The target is a MazF family toxin, the toxin component of a toxin-antitoxin system from Lentilactobacillus kisonensis.

Target sequence: MMDTNDVLVAFIAYKEKTGGKTRPVLLISKRGRQLSVFRITSKYQSKSPRIQKAYCHIVDWQQANLRKPSWIDVGQTITINSEKIKVVKIGTLSDADVFRLSEFIEKHRLEAK

Starting minibinder sequence: DRTIRRLKRFVRRALEYLRRMIRKGRPNYSFNILFQLLRRLARRLEKKGDKLSPKTRRIFRLLKKRFRRLQ

Computed backbone of the complex, before any changes:
Amino acid sequence: MMDTNDVLVAFIAYKEKTGGKTRPVLLISKRGRQLSVFRITSKYQSKSPRIQKAYCHIVDWQQANLRKPSWIDVGQTITINSEKIKVVKIGTLSDADVFRLSEFIEKHRLEAK
Amino acid sequence: DRTIRRLKRFVRRALEYLRRMIRKGRPNYSFNILFQLLRRLARRLEKKGDKLSPKTRRIFRLLKKRFRRLQ
């Protein structure tokens, strides 16, 4: 059973070849089969400062069962159909990281305007 | 005992922050993630045999009603 603040792995098929990618995402909300998520990435250092502004650090990434230091991309929400894309819960954000994310989202929202 | 005190501090923080978000009048993703944290913290307290105060339970019910309308 999955809920808001859970870290999921989504198995996304490639469009034009066999196979696919697994991608960590943070569950924000669900309505039936539709999941609203943020992407989670370990690739912070290589991004431009503009992109980095939307990346919220996951301080307790090990507690969330992530394999690497990771960031949440709050710059865009992604909708996943859980019937078409297989998702598996791997962990949950720590209490402290939920507070950090909440503050980050508020700050990013105000600055983006 | 220490764990319970820490959980109660997190509950108070989450409640206060959620109330501020309602006063600002713009619920968003941060409301949803904090409200779900509040639910998680309340369940942990119940499992340890502790109860939320009547005042805290009343506030939680009001926030839950607001959250359902934002869905």

All structures described here, and all gains, losses and neutral effects, were computed rather than measured.

In the computational screen, editing binder Leu34 to Phe was predicted to weaken binding greatly. The leucine, on the binder's second helix, had rested against target Phe99 and Ser102, and the variant could not be placed reliably on the target. The larger, rigid ring may have been too bulky for this site, and the starting sequence remained the working design.

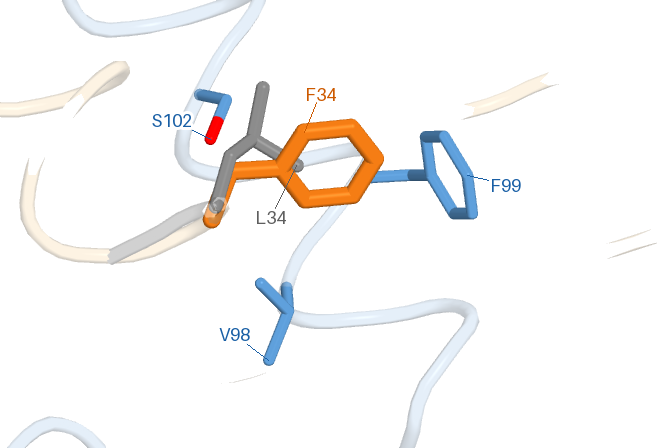
Leu34 to Phe beside target Val98, Phe99 and Ser102, with the old side chain gray, the new one orange and target residues blue. Each close-up shows one of several predicted models, with close polar atoms joined by dashes; some don't hold up in repeat predictions, and the text doesn't count them.

Per the run, Ser30 to Ala appeared to boost predicted binding, and this variant became the working design. The serine, early in the second helix, had touched target Ser102 and Ile105 and hydrogen-bonded to Glu106. Alanine gave up that bond, kept the packing and gained a backbone hydrogen bond to Ser102. A small, nonpolar, helix-favoring residue probably suited this close approach better, although contacts elsewhere also shifted, including the loss of binder Arg44's salt bridge to target Asp95.

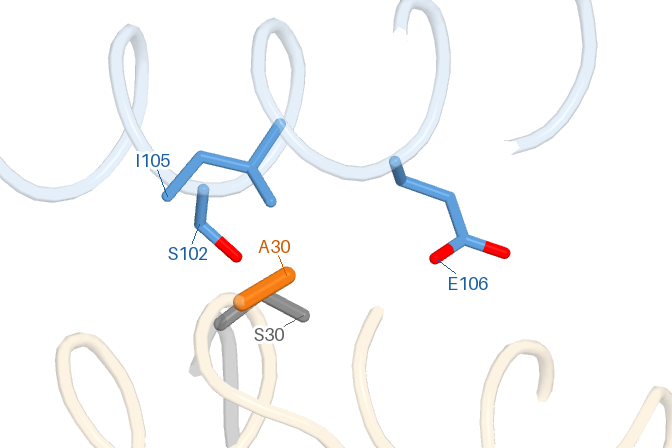
Ser30 to Ala beside target Ser102, Ile105 and Glu106.

All told, the variant combining Asn32 to Ile, Ile33 to Val, Leu62 to Ala and Arg66 to Gln was expected to bind more strongly, and all four edits were carried forward. Position 32 exchanged a hydrogen bond to the backbone of target Ile28 for nonpolar packing against that residue. The smaller Val33 lost touch with target Thr4 and Ile28 but retained Val98, Leu101, Ser102 and a backbone bond to Asn5. Positions 62 and 66, on the third helix, had no lasting target contact before or after. Nearby, binder Gln36 gained a hydrogen bond to target Asp3. The second helix may have seated better, but no single edit could be credited.

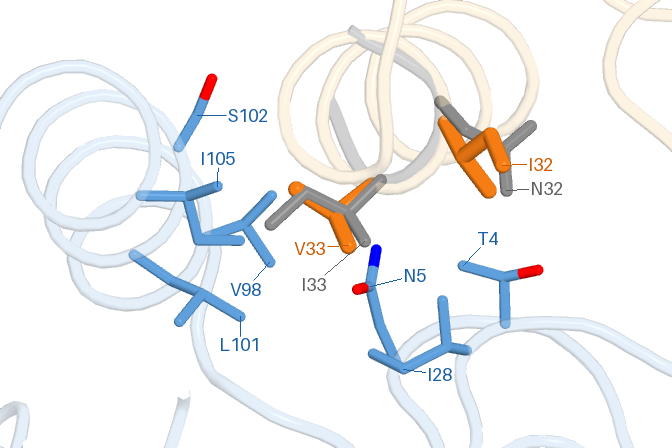
Ile33 to Val and Asn32 to Ile among target Thr4, Asn5, Ile28, Val98, Leu101 and Ser102.

In the screen, Tyr29 to Pro was predicted to weaken binding and was not adopted. At the start of the second helix, the tyrosine had lain against target Ile28, Phe38, Thr77 and Ile105, also hydrogen-bonding to Thr77. Proline reached only Phe38 and Ile105, suggesting that its compact ring covered too little of this largely hydrophobic patch.

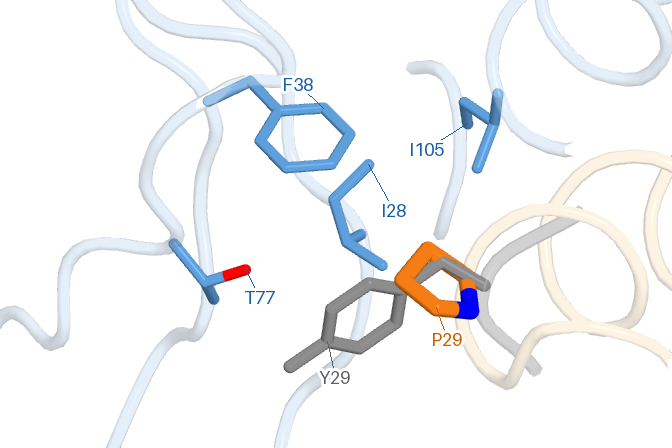
Tyr29 to Pro beside target Ile28, Phe38, Thr77 and Ile105.

Per the run, Met21 to Lys, Arg26 to Lys, Leu34 to Ile and Leu37 to Lys together appeared to compromise predicted binding severely, and the set was discarded. Met21, on the first helix, had touched target Glu106, while Arg26, in the following loop, only grazed the target. Leu34 and Leu37 had both packed against target Phe99, with Leu37 also reaching Asp95 and Val98. No dependable model of the complex emerged. A charge near nonpolar surface or altered branching at position 34 could have been responsible, but the effects could not be separated.

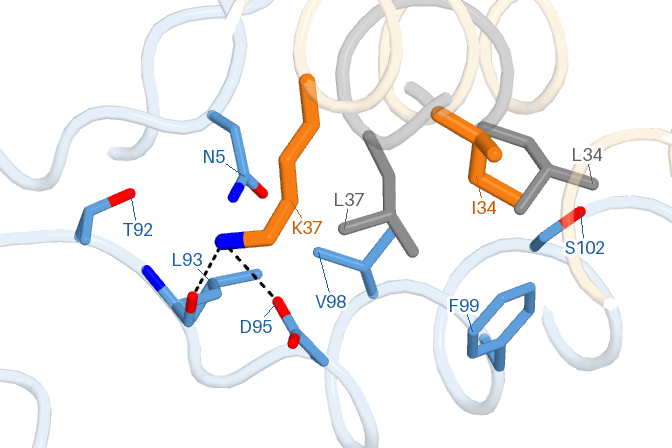
Leu37 to Lys and Leu34 to Ile beside target Asp95, Val98, Phe99 and Ser102.

All told, the Gln36 to Ala variant was expected to bind more weakly, so glutamine stayed. Alanine on this turn of the second helix still touched target Thr4 but lost the hydrogen bond to Asp3. A methyl group offered neither the reach nor the polarity to engage the target's N-terminal loop fully, which may have contributed to the loss.

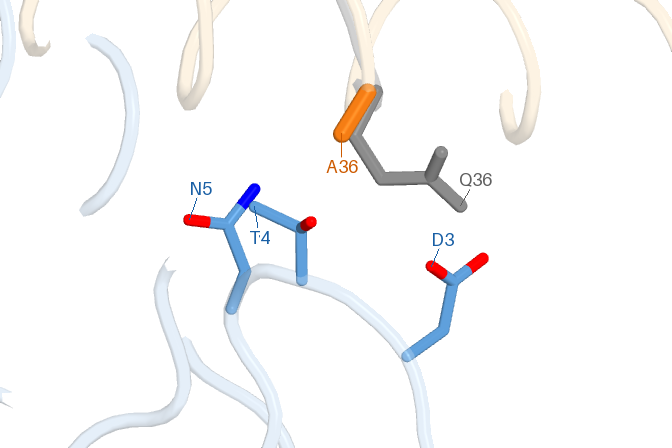
Gln36 to Ala beside target Asp3, Thr4 and Asn5.

In the screen, Leu41 to Phe was predicted to weaken binding and was set aside. The leucine, farther along the second helix, had merely brushed target Asp95. Phenylalanine packed against both Asp95 and Phe99, but binder Ala14 lost its own contact with Phe99. The ring may have disturbed the fit of the neighboring helix.

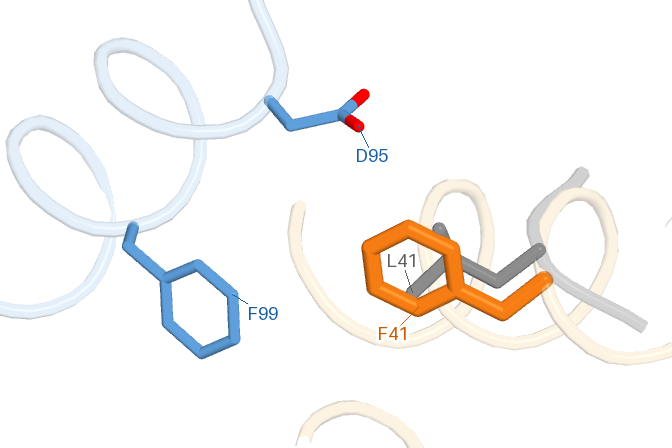
Leu41 to Phe beside target Asp95 and Phe99.

Per the run, Leu41 to Gly appeared to compromise predicted binding severely, and leucine was again retained. Losing a faint contact with target Asp95 hardly explained so large an effect. Taken with the phenylalanine result, it suggested that leucine was the right size to support the binder's own fold, which flexible glycine could not do.

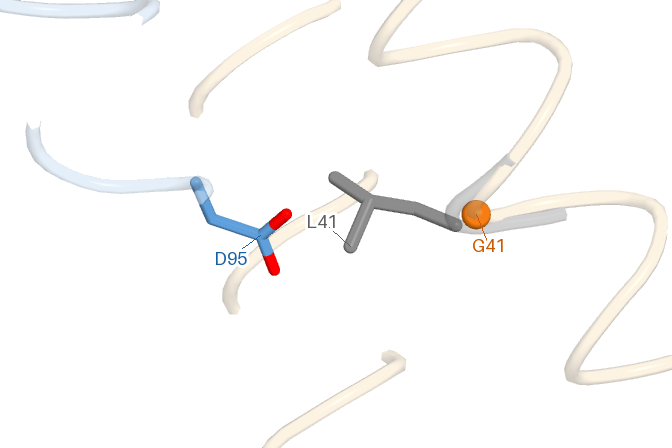
Leu41 to Gly beside target Asp95.

All told, the Thr56 to Gln variant was expected to bind more strongly, and it became the working design. Neither residue, on the third helix, made lasting contact with the target, so the interface offered no explanation. Glutamine generally favors helices more than the β-branched threonine does, and it may have steadied the fold.

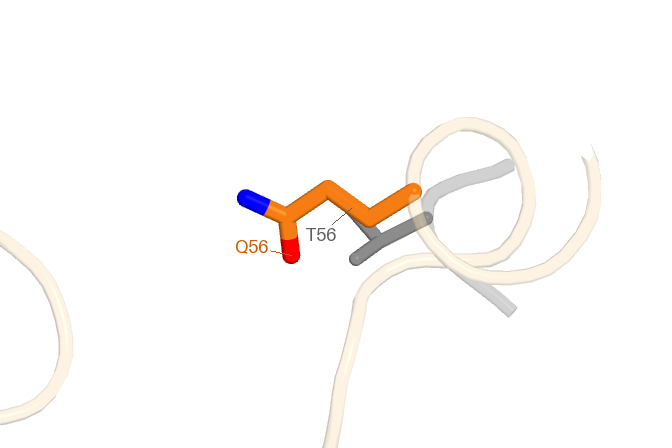
Thr56 to Gln, with no target residue near enough to be drawn.

In the screen, Tyr29 to Lys, Ile32 to Val, Val33 to Leu and Arg40 to His were jointly predicted to weaken binding, and none was kept. Lys29 held target Ile28, Phe38 and Thr77 but lost Ile105. Leu33 kept Leu101 and the backbone bond to Asn5, while its packing moved from Val98 and Ser102 toward Asn5 and Ile28. Position 32 remained marginal, and His40 lost the arginine's faint contact with target Thr92. A poorer grip on the target's helix was a plausible cause, though no edit was isolated.

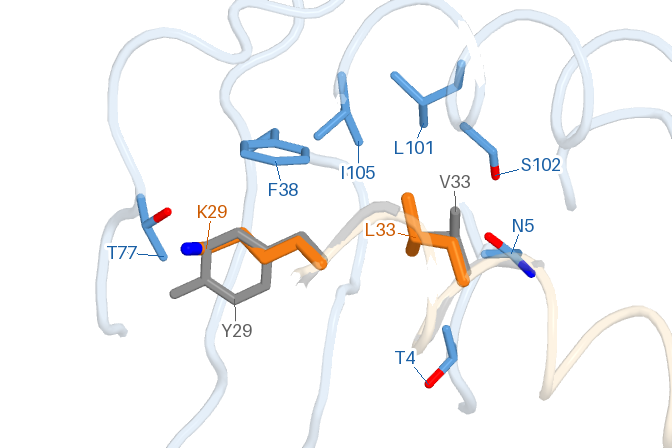
Val33 to Leu and Tyr29 to Lys among target Asn5, Phe38, Thr77, Leu101, Ser102 and Ile105.

Per the run, Ile59 to Val appeared neutral for predicted binding, and the working design stood. Neither side chain at this third-helix position engaged the target consistently, and the binder seemed to tolerate the slightly smaller hydrophobic residue.

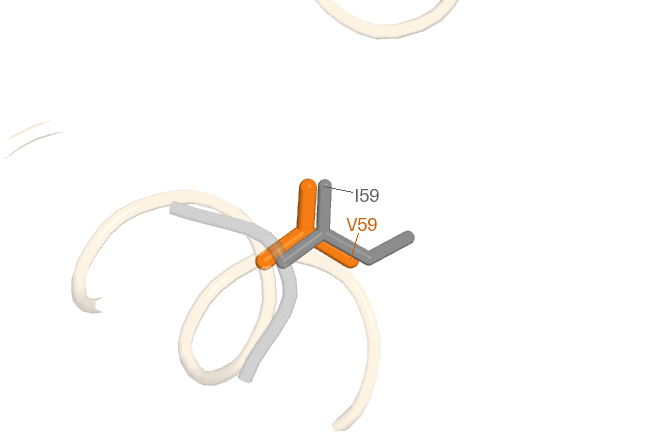
Ile59 to Val, with no target residue near enough to be drawn.

All told, the variant with Phe10 to Ile, Arg13 to Phe, Leu34 to Lys and Gln36 to Met was expected to bind far more weakly and was dropped. On the first helix, Ile10 and Phe13 still touched target Phe99, but the salt bridge from Arg13 to target Glu103 disappeared. Met36 packed against target Asp3 and Thr4 without the former hydrogen bond. Lys34 occupied the leucine's place against Phe99 and Ser102, where a partly buried charge was probably costly. Any of these edits could have contributed.

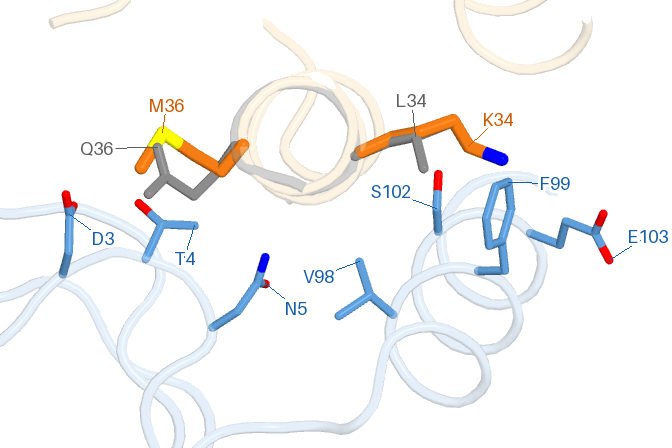
Leu34 to Lys and Gln36 to Met beside target Asp3, Thr4, Phe99 and Ser102.

Screened again, now in the design carrying Gln56, Gln36 to Ala was predicted to weaken binding and was not adopted. Contact with target Thr4 survived, and the bond to Asp3 did not. Binder Arg40 gained hydrogen bonds to target Thr92 and the Leu93 backbone, but binder Phe10, Arg13 and Ala14 all lost Phe99, suggesting that the binder had shifted as a whole.

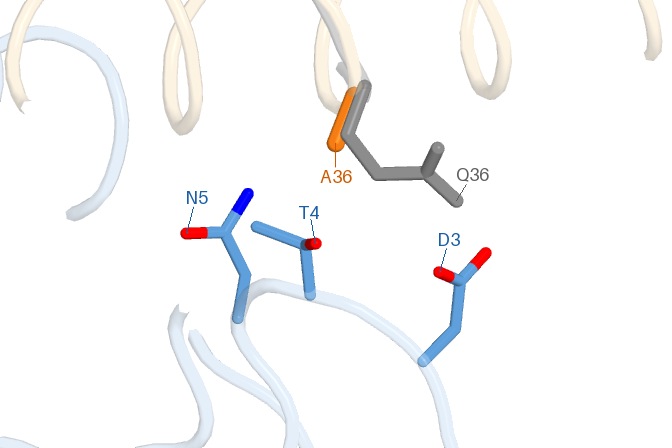
Gln36 to Ala beside target Asp3, Thr4 and Asn5.

Per the run, Tyr29 to Pro appeared to compromise predicted binding in this background too, so tyrosine stayed. Proline once more kept target Phe38 and Ile105 while losing Ile28 and Thr77, consistent with a need for greater reach.

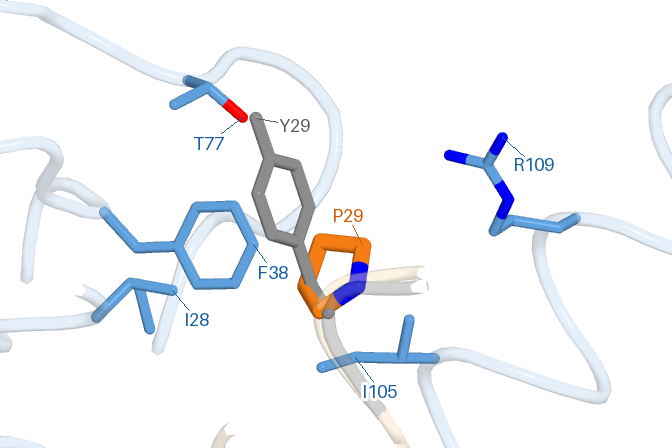
Tyr29 to Pro beside target Ile28, Phe38, Thr77 and Ile105.

All told, the variant with Phe10 to Tyr, Asn28 to Ser, Tyr29 to Arg and Gln36 to Asn was expected to bind about as well as the working design, which was retained. Tyr10 added target Asp95 to its contact with Phe99, while Ser28, in the loop, lost target Arg109. Arg29 bridged target Ile28 and Ile105 but lost Phe38 and Thr77, and Asn36 touched Thr4 without bonding to Asp3. Gains may have offset losses, but neither the ring at position 29 nor the Asp3 bond seemed indispensable in this combination.

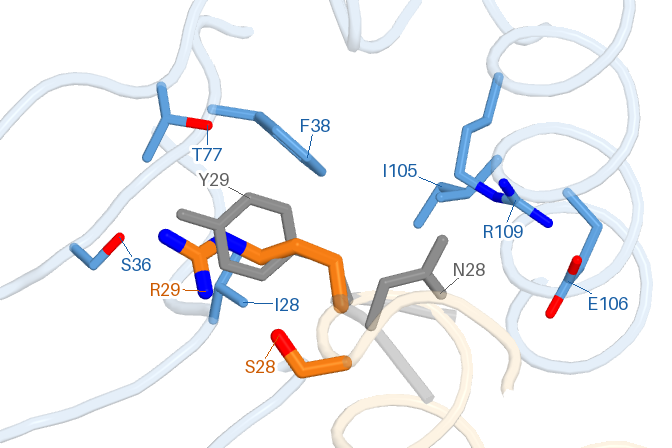
Tyr29 to Arg and Asn28 to Ser among target Ile28, Phe38, Thr77, Ile105 and Arg109.

In the screen, Ser53 to Thr was predicted to leave binding essentially unchanged and was not carried forward. The edit exchanged similar hydroxyl-bearing residues in a binder loop that made no stable target contact.

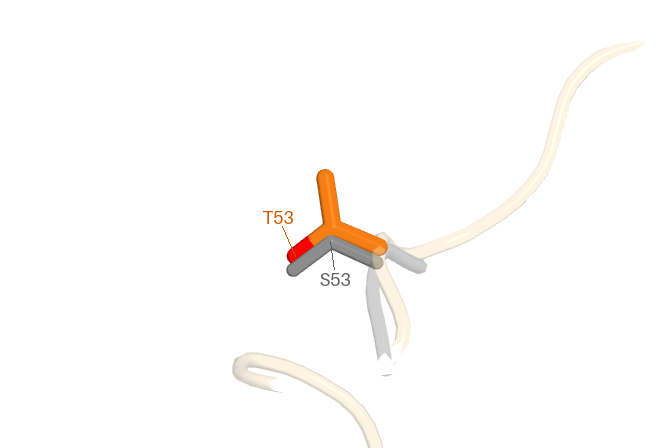
Ser53 to Thr, with no target residue near enough to be drawn.

Per the run, Phe31 to Gln appeared to compromise predicted binding, and phenylalanine was kept. Neither residue engaged the target from this second-helix position, so direct contacts did not account for the result. The ring may have braced the binder's core and adjacent loop, where Asn28 lost contact with target Arg109.

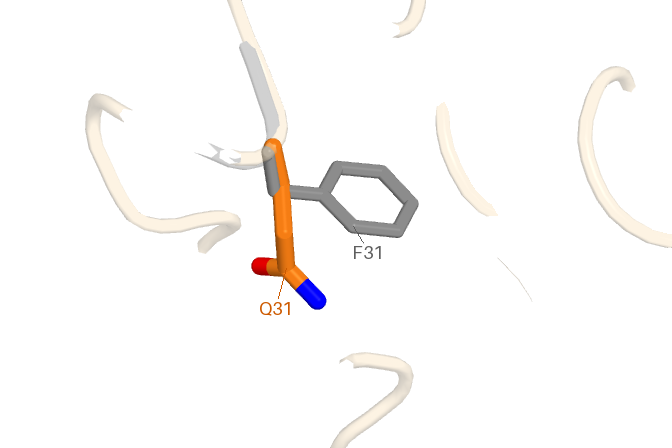
Phe31 to Gln, with no target residue near enough to be drawn.

All told, the Tyr29 to Phe variant was expected to bind about as strongly, leaving the working design unaltered. Phenylalanine preserved the packing against target Ile28, Phe38, Thr77 and Ile105, implying that the tyrosine hydroxyl added little.

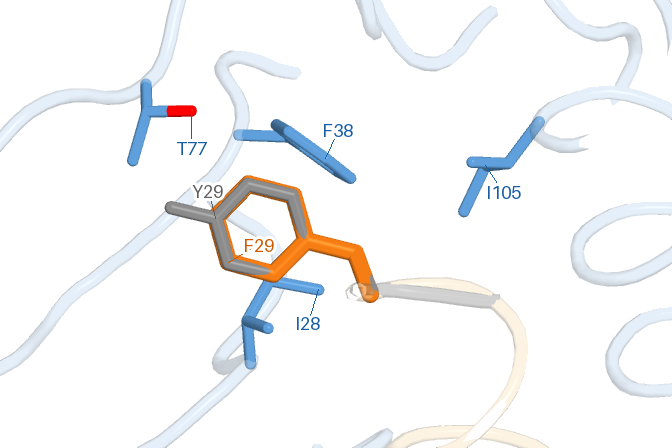
Tyr29 to Phe beside target Ile28, Phe38, Thr77 and Ile105.

In the screen, Leu37 to Gly was predicted to leave binding about the same and was not adopted. Leucine had packed against target Asp95, Val98 and Phe99, whereas glycine only skimmed Asn5 and Val98. The contacts did not explain this tolerance, a reminder that a well-packed residue need not be an essential one.

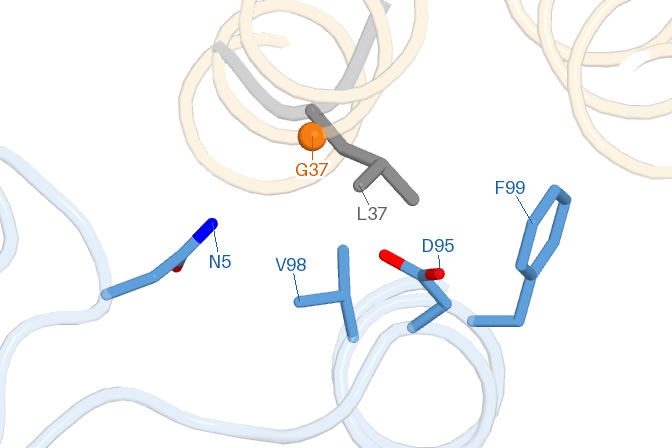
Leu37 to Gly beside target Asn5, Asp95, Val98 and Phe99.

The best design overall carried Ser30 to Ala, Asn32 to Ile, Ile33 to Val, Thr56 to Gln, Leu62 to Ala and Arg66 to Gln. Its interface was confidently modelled, and it was predicted to bind far more strongly than the starting design.

Final sequence: DRTIRRLKRFVRRALEYLRRMIRKGRPNYAFIVLFQLLRRLARRLEKKGDKLSPKQRRIFRALKKQFRRLQ

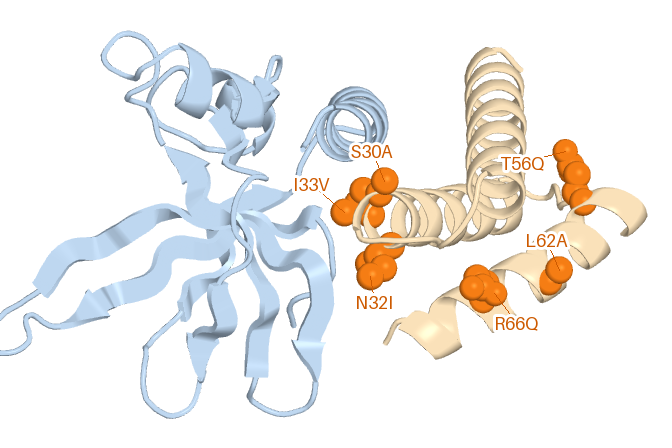
The whole final complex, with the target pale blue, the binder pale orange and side chains that differ from the start as orange spheres.

The predictions favored a binder that laid compact nonpolar side chains along the target helix bearing Val98, Phe99, Leu101, Ser102 and Ile105. That meant alanine at binder position 30, valine at 33 (though never tested alone) and leucine at 34, where every variant with a replacement fared much worse. Position 29 was well served by tyrosine or phenylalanine spanning target Ile28, Phe38, Thr77 and Ile105, and position 36 by glutamine reaching target Asp3 and Thr4. Binder Phe10, Arg13 and Ala14 covered target Phe99, while Arg13 and Arg44 paired with target Glu103 and Asp95, although these contacts were not tested individually. With little or no target contact, Phe31, Leu41 and Gln56 were also favored, probably for supporting the fold. The edits to avoid were added bulk at 34 or 41, proline at 29, alanine at 36, glutamine at 31, glycine at 41 and, less certainly, a charge at 34.